A nanobody against a Terrabacteria macro domain-containing protein

A phenylalanine on a helix near the C-terminus stands out in this site, amid small hydrophobic residues, glutamates and arginines. The target is a macro domain-containing protein from the Terrabacteria group, possibly just one domain of it. All structures and binding effects here are computed estimates that no experiment has tested.

Target sequence: MVQPAIPIDGQVGVRFGRTMVVTSHADVFNHQVEAIVCPANRRGVMGAGIAGTLRLAGGIEIEREAMALAPLTIGTAIVTTSGSLSGRGVRCIIHAIVSDALGAPTRKDIVAHATASALEQADRQRVRSVLIPRLGSGLGPGRLPGTTVTEVMLEEIIAHLRRFRSRIDTIVLHQPDRRESEFVREALEEARRLFWEVRD

Starting nanobody, numbered sequentially along the chain: EVQLLESGGGLVQPGGSLRLSCAASGRTPGYYSRAWFRQAPGKERELVSEIFLGDIIYYADSVKGRFTISRDNSKNTLYLQMNSLKPEDTAVYYCNAAGLSGHGAKKYWGQGTLVTVSS

A model of the two together, with the target as the first chain:
């Protein structure tokens, strides 16, 4: 089996216009996506978590490109090449800056701005699919609770899709395990009722 | 619990301006989307403008370029600057805050403030 299907337990995902938003706890590299969002710090150092995984799999060039643009602005997103991950169809890495340094604290408003900026970058790059991990619930004493991060990110994703004519066909919300993935699925359905259907 | 209180409505001539305010009290609404809706007599309530925590802003086509939404988080207050007002803008304007909270969605509405645009 070359690639896994979108994880489905009776639900494929939630549609917002042309965009399907899905949740997944499969290995990050078991998704066919054209961009991967990377949680980042002001220095562009990819030392741990999914950032470390991306550097190992894609190569140090990704980190060197991000560091060359430092100091990076918290609440924004920048784009680098994907290194060796281009062989998997990943055209770029989108670095969403959520902290001053590895393990440093973040805030809900920073996560919101970084999420909005990452989606803007995805549309500027004209990718049709993007994988987004939780931004700001990683390691260290400054992390936000996973449920808090999820709620903030979902609201910003829906805001982006309502405001702009996005060309993204698929957004994969990547989670560490099945329980977190199921929480996101439920939250997505509520968010559509709350923020999307209001336009009708 | 969050309570929303609108102010700033009134009677204005076509082409005039008004600024609506919505003060929030209670639980901090800074993590909720903040929006203005309006309802004209005999019509359904419609979304006018919305601002999210990441500063993504939506405007209905009928108000683009004339209305500006903003907020002051230090005062927990949402604003709607309405310029170049038209008779079609006559409505009761409602403040709305909405957001996810654990396993549910929460919505809060103000009581509304009347805007009348008439010569």
């Amino acid at each position: 089996m070359v690639q896994p299907a979108i994880p489905i337990d009776g639900q494929v995902g939630v549609r917002f216009g042309r965009t399907m938003v899905v949740t997944s706890h499969a290995d990050v590299f078991n998704h066919q996506v054209e961009a991967i969002v990377c949680p980042a710090n002001r220095r562009g150092v990819m030392g741990a978590g999914i950032a470390g995984t991306l550097r190992l799999a894609g190569g140090i060039e990704i980190e060197r490109e991000a560091m060359a643009l430092a100091p990076l602005t918290i609440g924004t997103a920048i784009v680098t090449t994907s290194g060796s991950l281009s062989g998997r169809g990943v055209r770029c890495i989108i670095h969403a800056i959520v902290s001053d340094a590895l393990g440093a604290p973040t805030r809900k408003d920073i996560v919101a701005h970084a999420t909005a900026s990452a989606l803007e970058q995805a549309d500027r790059q004209r990718v049709r699919s993007v994988l987004i991990p939780r931004l700001g619930s990683g390691l260290g004493p400054g992390r936000l609770p996973g449920t808090t991060v999820t709620e903030v990110m979902l609201e910003e994703i829906i805001a982006h899709l309502r405001r702009f004519r996005s060309r993204i066909d698929t957004i994969v919300l990547h989670q560490p395990d099945r329980r977190e993935s199921e929480f996101v699925r439920e939250a997505l359905e509520e968010a559509r009722r709350l923020f999307w259907e209001v336009r009708d | 619990e969050v309570q929303l209180l609108e102010s700033g409505g009134g009677l204005v001539q076509p082409g005039g301006s008004l600024r609506l305010s919505c003060a929030a009290s209670g639980r901090t609404p800074g993590y909720y989307s903040r929006a203005w809706f309006r309802q004209a007599p005999g019509k359904e309530r419609e979304l006018v403008s919305e601002i999210f925590l990441g500063d993504i802003i939506y405007y209905a086509d009928s108000v683009k370029g004339r209305f500006t939404i903003s907020r002051d988080n230090s005062k927990n207050t949402l604003y709607l600057q309405m310029n170049s007002l038209k008779p079609e803008d006559t409505a009761v304007y409602y403040c709305n805050a909405a957001g996810l909270s654990g396993h549910g969605a929460k919505k809060y509405w103000g009581q509304g403030t009347l805007v009348t645009v008439s010569s």

That phenylalanine, Phe195, meets the binder's Ser33, Phe52 and Ala98. Every change below is in the nanobody, and each variant is compared with the parent sequence, the best design up to that point.

The first variant is S33R/Y58F/S101R. Ser33 in CDR1 rests on the target's Phe195, Tyr58 in CDR2 grazes Arg162, Arg163 and Arg199, and Ser101 in CDR3 brushes Glu151. It ranks far worse, with no reliable binding pose. Arginine may be too bulky at position 33, though any of the changes could be responsible.

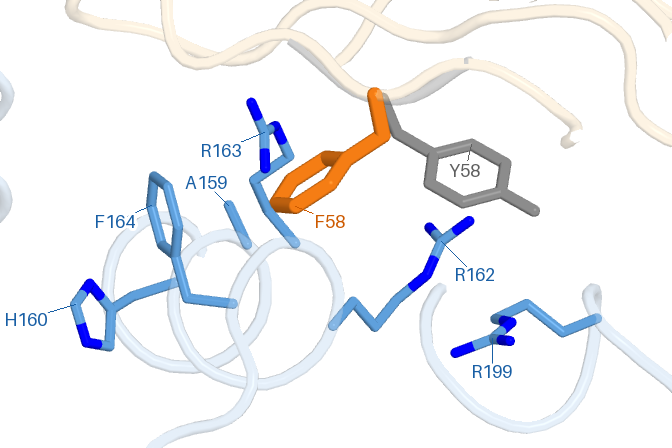
Y58F laid onto the parent's pose near target Arg162, Arg163 and Arg199, with the old side chain gray, the new one orange and target residues blue. In every panel, a dashed line is a polar contact in that particular model; the text goes by what most predictions agree on, which may be fewer bonds.

A98W/A105Y enlarges two CDR3 alanines, both lying against the target's Leu194, with Ala98 also reaching Phe195. The predicted effect is strongly negative, and the model cannot place the binder confidently. These alanines probably sit too close to the helix to leave room for both rings.

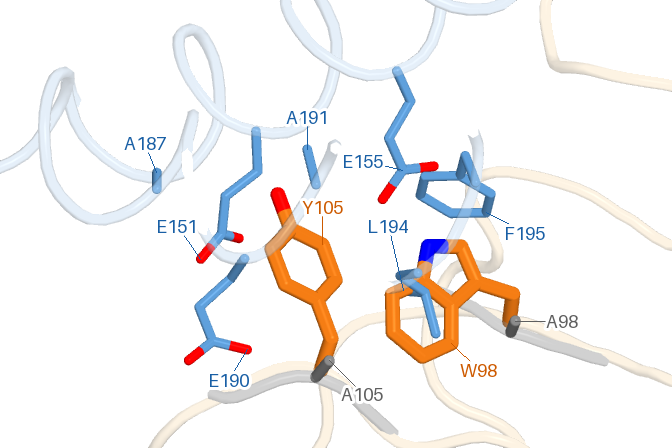
A98W/A105Y on the parent's pose, with target Glu190, Leu194 and Phe195.

In Y31V/L53I/Y58P, Tyr31 starts against the target's Lys108, and Tyr58 at the edge of the arginines. Leu53 touches target Lys108, Asp109 and Ala112, and its backbone hydrogen-bonds to Glu156. The set is predicted to be very harmful and yields no convincing complex. Proline could distort the CDR2 strand, but its effect is not isolated.

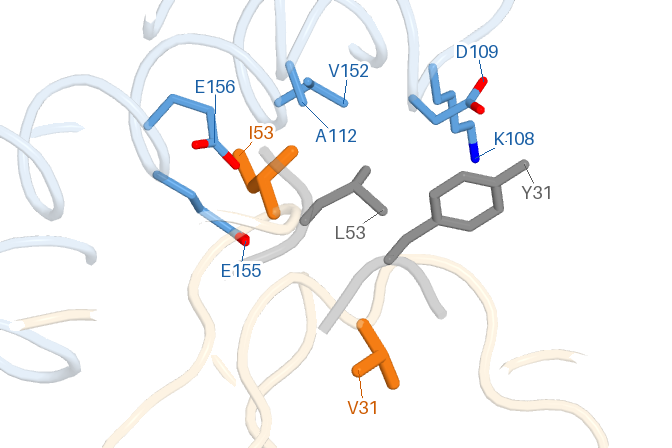
Y31V and L53I on the parent's pose, near target Lys108, Ala112 and Glu156.

F52A/G54V/D55Y reworks CDR2. Phe52 covers the target's Glu155, Ala159 and Phe195, the Gly54 backbone bonds to Glu156, and Asp55 packs against and hydrogen-bonds to His113. This is predicted to destabilize the complex severely, leaving the pose uncertain. Removing the central ring while crowding the turn is a plausible cause.

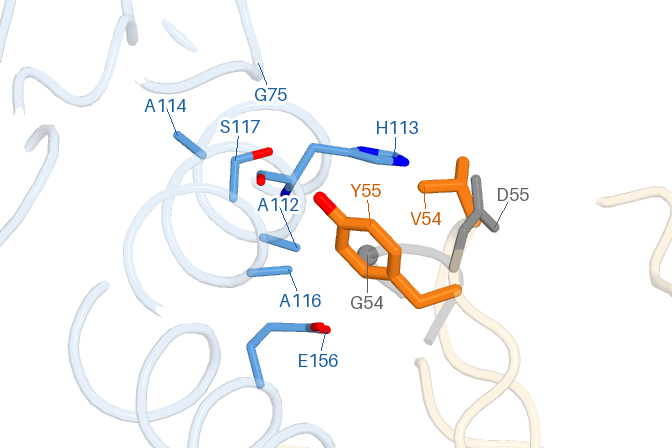
G54V and D55Y on the parent's pose, beside target Ala112, His113 and Glu156.

I57T/H103R alters Ile57, whose backbone bonds to the target's Arg163, and His103 in CDR3, which has no steady partner. The variant ranks better and becomes the parent sequence. Thr57 keeps the backbone bond, while Arg103 lies on target Phe183 and forms a salt bridge with Glu186. A long cationic side chain suits that aromatic and acidic pair, although Thr57 may contribute too.

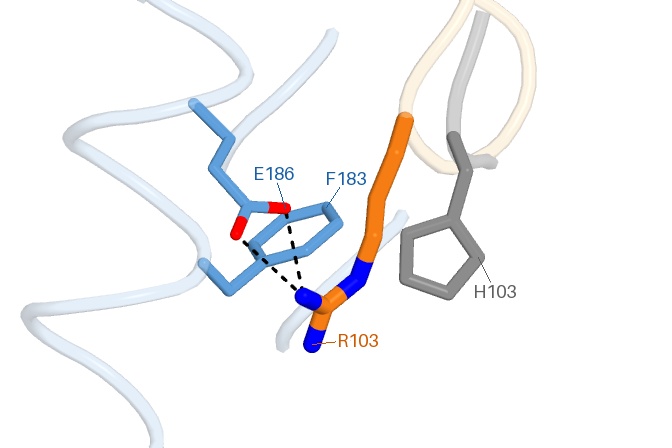
H103R with target Phe183 and Glu186.

G30S/G99T/K106E changes Gly30 and Lys106, neither in steady contact, and Gly99, which skims the target's Glu155, Leu194 and Phe195. It ranks much worse and has no dependable pose. The contacts offer little explanation; altered loop shape or added negative charge might matter.

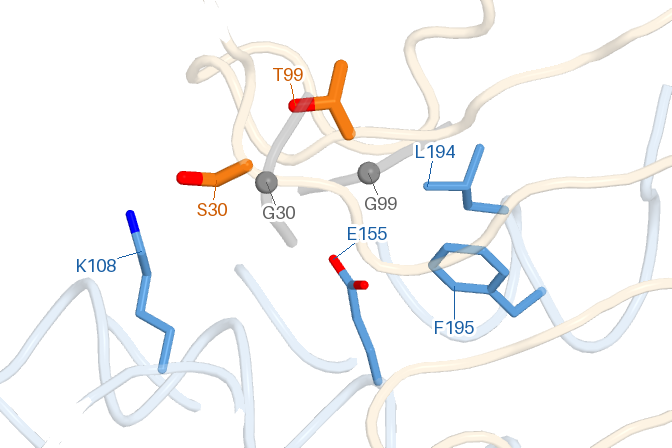
G30S and G99T on the parent's pose, with target Lys108, Glu155 and Phe195.

Next is S33T/G54A/R103K. Ser33 now touches the target's Phe195 and hydrogen-bonds to Arg199, Gly54 bonds to Glu156, and Arg103 meets Phe183 and Glu186. The combination is predicted to stabilize the complex and is carried forward. Thr33 stays on Phe195 and bonds to Glu155 instead, Ala54 adds packing on target Ala112 and His113 while keeping its bond, and Lys103 preserves the arginine's contacts. The added methyl groups probably fill small gaps, even though Phe52 loses target Arg162 and Leu53 loses Lys108 and Asp109.

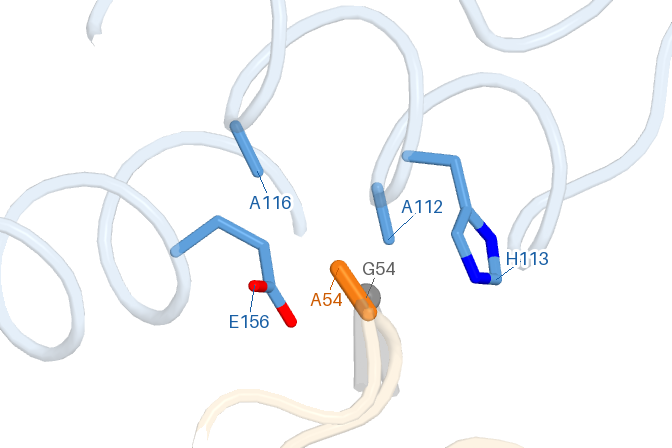
G54A with target Ala112, His113 and Glu156.

L53F/A54L/T57E enlarges Leu53 and Ala54, which both touch the target's Ala112 and bond to Glu156, and puts a charge at Thr57, the backbone partner of Arg163. The predicted effect is sharply negative, with no trustworthy pose. As with valine earlier, position 54 may lack room for more than a methyl group.

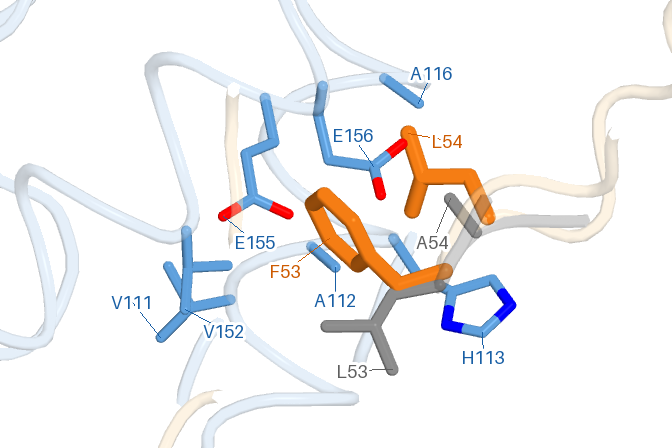
L53F and A54L on the parent's pose, near target Ala112, His113 and Glu156.

E50W/L53N/G102N replaces Glu50, here salt-bridged to the target's Arg199, Leu53 on Ala112, and Gly102, whose backbone bonds to Glu151. The changes are predicted to be harmless but bring no gain, so the parent stays. Trp50 packs on target Arg162, Phe195 and Val198, both asparagines keep the backbone bonds, and framework Phe37 and Leu47 pick up contacts along target Val198 to Asp200. These gains may offset the lost salt bridge and Ala112 contact.

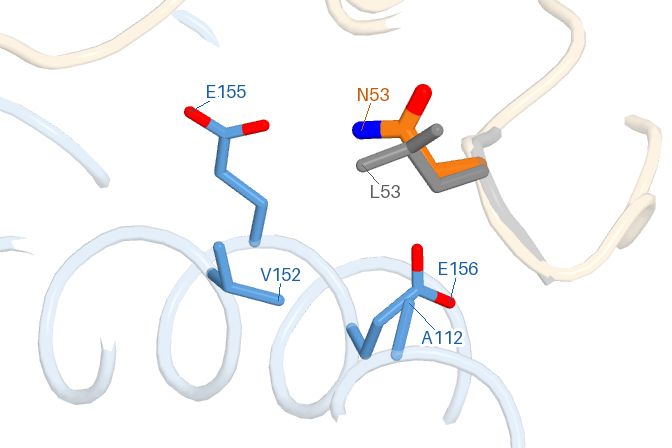
L53N with target Ala112, Val152 and Glu156.

L53R/S101T again changes the leucine on the target's Ala112, along with the serine brushing Glu151. It ranks far worse. Yet Arg53 retains its contacts and reaches target Lys108 and Asp109, Thr101 still brushes Glu151, and Ala98 gains Leu194. The contacts do not explain the drop, though arginine beside Lys108 could be unfavorable.

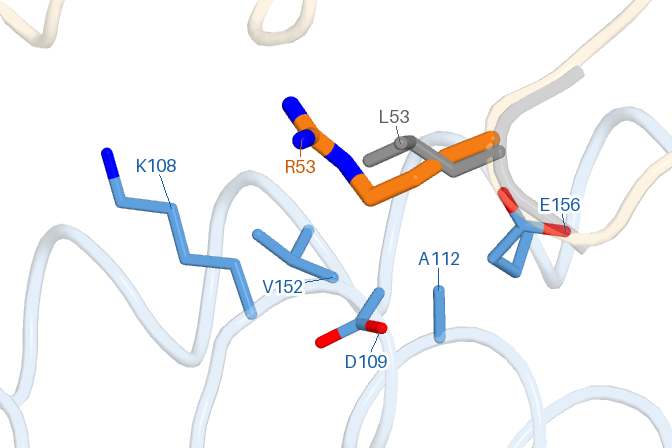
L53R with target Lys108, Asp109 and Ala112.

A54G/L100T trims Ala54, on the target's Ala112 and His113, and Leu100 in CDR3, which nestles among Glu151, Leu154, Glu155, Glu190 and Ala191 and bonds through its backbone to Glu155. The pair is predicted to be highly harmful, and no confident pose emerges. Earlier parents held a pose with Gly54, so suspicion falls on threonine, probably too short and polar for this pocket.

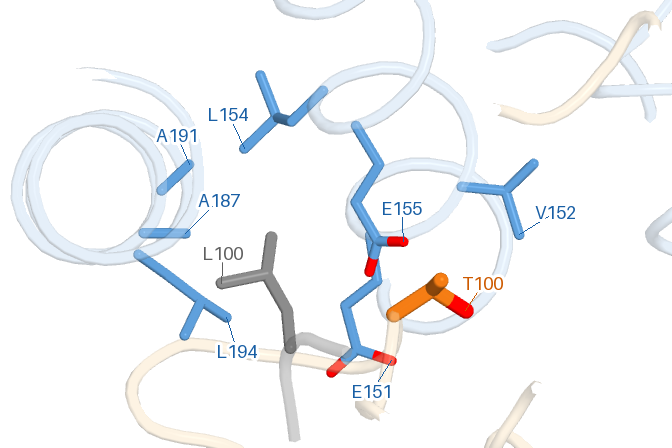
L100T on the parent's pose, among target Glu151, Leu154 and Ala191.

G104N changes a CDR3 glycine that only grazes the target's Glu190. It ranks about level and is not kept. Asn104 is just as peripheral, and a new contact between Lys103 and target Ala187 brings no evident benefit.

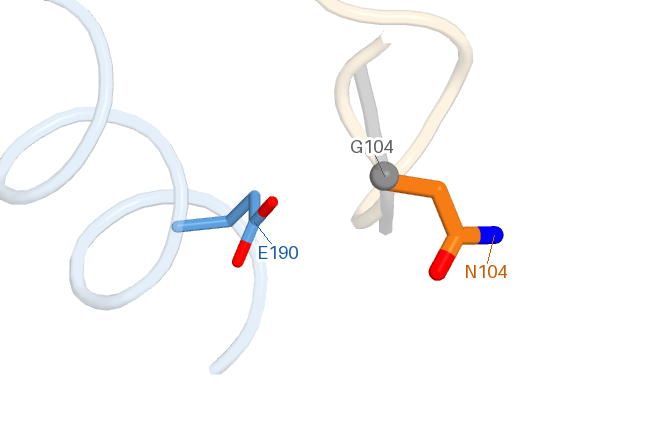
G104N beside target Glu190.

Y58I replaces a tyrosine that now rests on the target's Arg162. The change is predicted to be helpful and joins the parent sequence. Ile58 touches the same arginine, so no new partner explains the gain. Its compact, branched side chain may fit the arginine's aliphatic stem better or steady the strand.

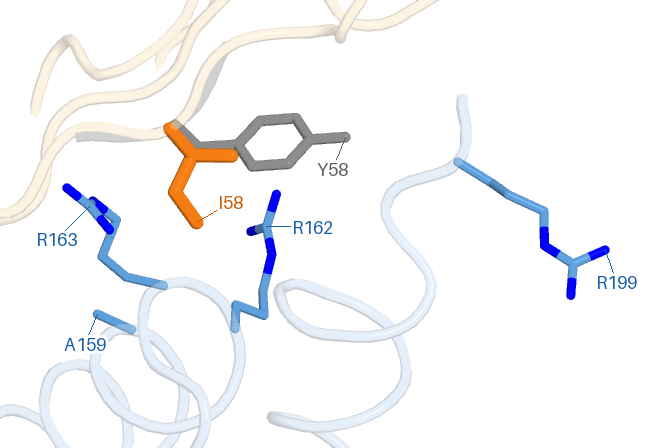
Y58I with target Arg162, Arg163 and Arg199.

Y32F/I58D changes that isoleucine on the target's Arg162, together with Tyr32, which has no steady contact. The predicted effect is negative and large. This is despite Asp58 forming a salt bridge with Arg162 and touching Arg163, and Ala54 gaining packing on Glu156; Phe32 stays out of contact. An exposed ion pair may not repay the lost hydrophobic packing, or Tyr32 may support the binder's own structure.

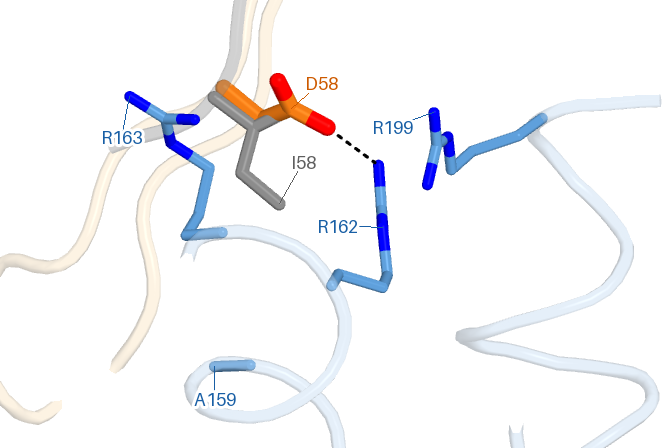
I58D with target Arg162 and Arg163.

I56A/I58D/G99V affects Ile56, on the target's Ala159 and Arg163, Ile58 on Arg162, and Gly99 near Phe195. The variant is predicted to destabilize the complex greatly, and its pose is unresolved. Losing both isoleucines probably strips much of CDR2's hydrophobic surface.

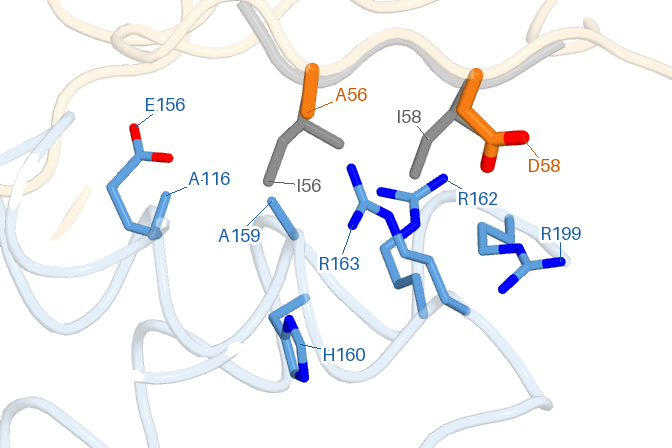
I56A and I58D on the parent's pose, near target Ala159, Arg162 and Arg163.

D55E/G99Y/G102K changes Asp55, now only skimming the target's His113, the lightly engaged Gly99, and Gly102, bonded to Glu151. The predicted effect is neutral, and the parent is retained. Glu55 has no steady contact, Tyr99 grazes target Leu194 and Phe195, and Lys102 trades the backbone bond for packing on Thr147. Since tyrosine fits at 99, size alone cannot explain the results with threonine and valine; their branching or the accompanying changes might.

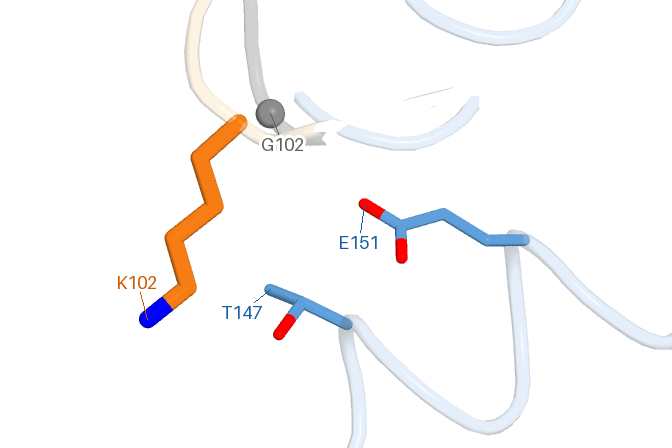
G102K with target Thr147 and Glu151.

L100P changes only the leucine lodged among the target's Glu151, Leu154, Glu155, Glu190 and Ala191. It ranks far worse, without a credible pose. Proline probably cannot fill the pocket and may also bend the loop.

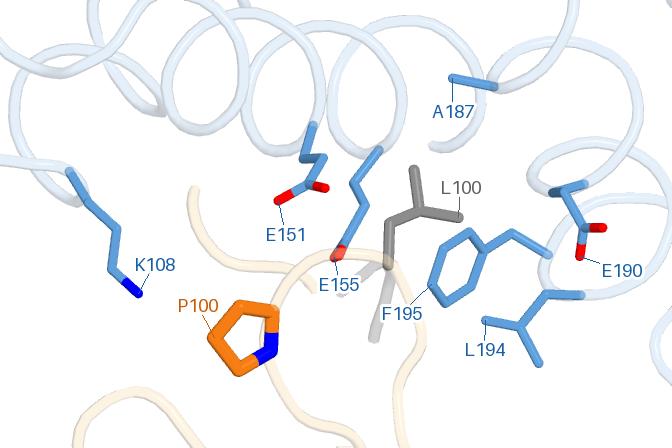
L100P on the parent's pose, near target Glu151, Glu155 and Glu190.

The best design carries S33T/G54A/I57T/Y58I/H103K. It ranks far better than the start and has a confident predicted interface.

Final sequence: EVQLLESGGGLVQPGGSLRLSCAASGRTPGYYTRAWFRQAPGKERELVSEIFLADITIYADSVKGRFTISRDNSKNTLYLQMNSLKPEDTAVYYCNAAGLSGKGAKKYWGQGTLVTVSS

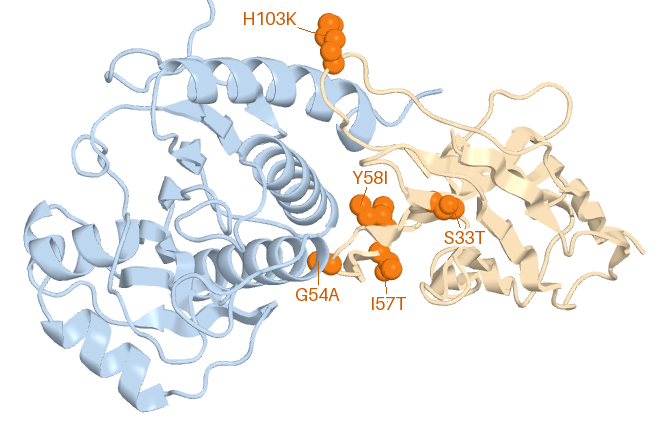
The final complex, with the target pale blue, the binder pale orange and the changed side chains as orange spheres.

The predictions favor a close hydrophobic fit: binder Leu100 in the pocket by target Leu154 and Ala191, Phe52 over Ala159 and Phe195, and alanines at 98 and 105 against Leu194. In CDR2 they favor alanine at 54 against target Ala112 and His113, isoleucines at 56 and 58 along Arg163 and Arg162, and backbone bonds from 53 and 54 to Glu156 and from 57 to Arg163. Binder Glu50 and Arg45 add salt bridges to target Arg162 and Asp200. Thr33 and a cation at 103 come with improved variants, but their contacts do not persist in the final model.

The predictions disfavor proline at 100 and probably threonine there too. On the weaker evidence of combined changes, they also argue against bulk at 33, 54, 98 and 105, arginine at 53, and aspartate at 58, even where it forms a salt bridge.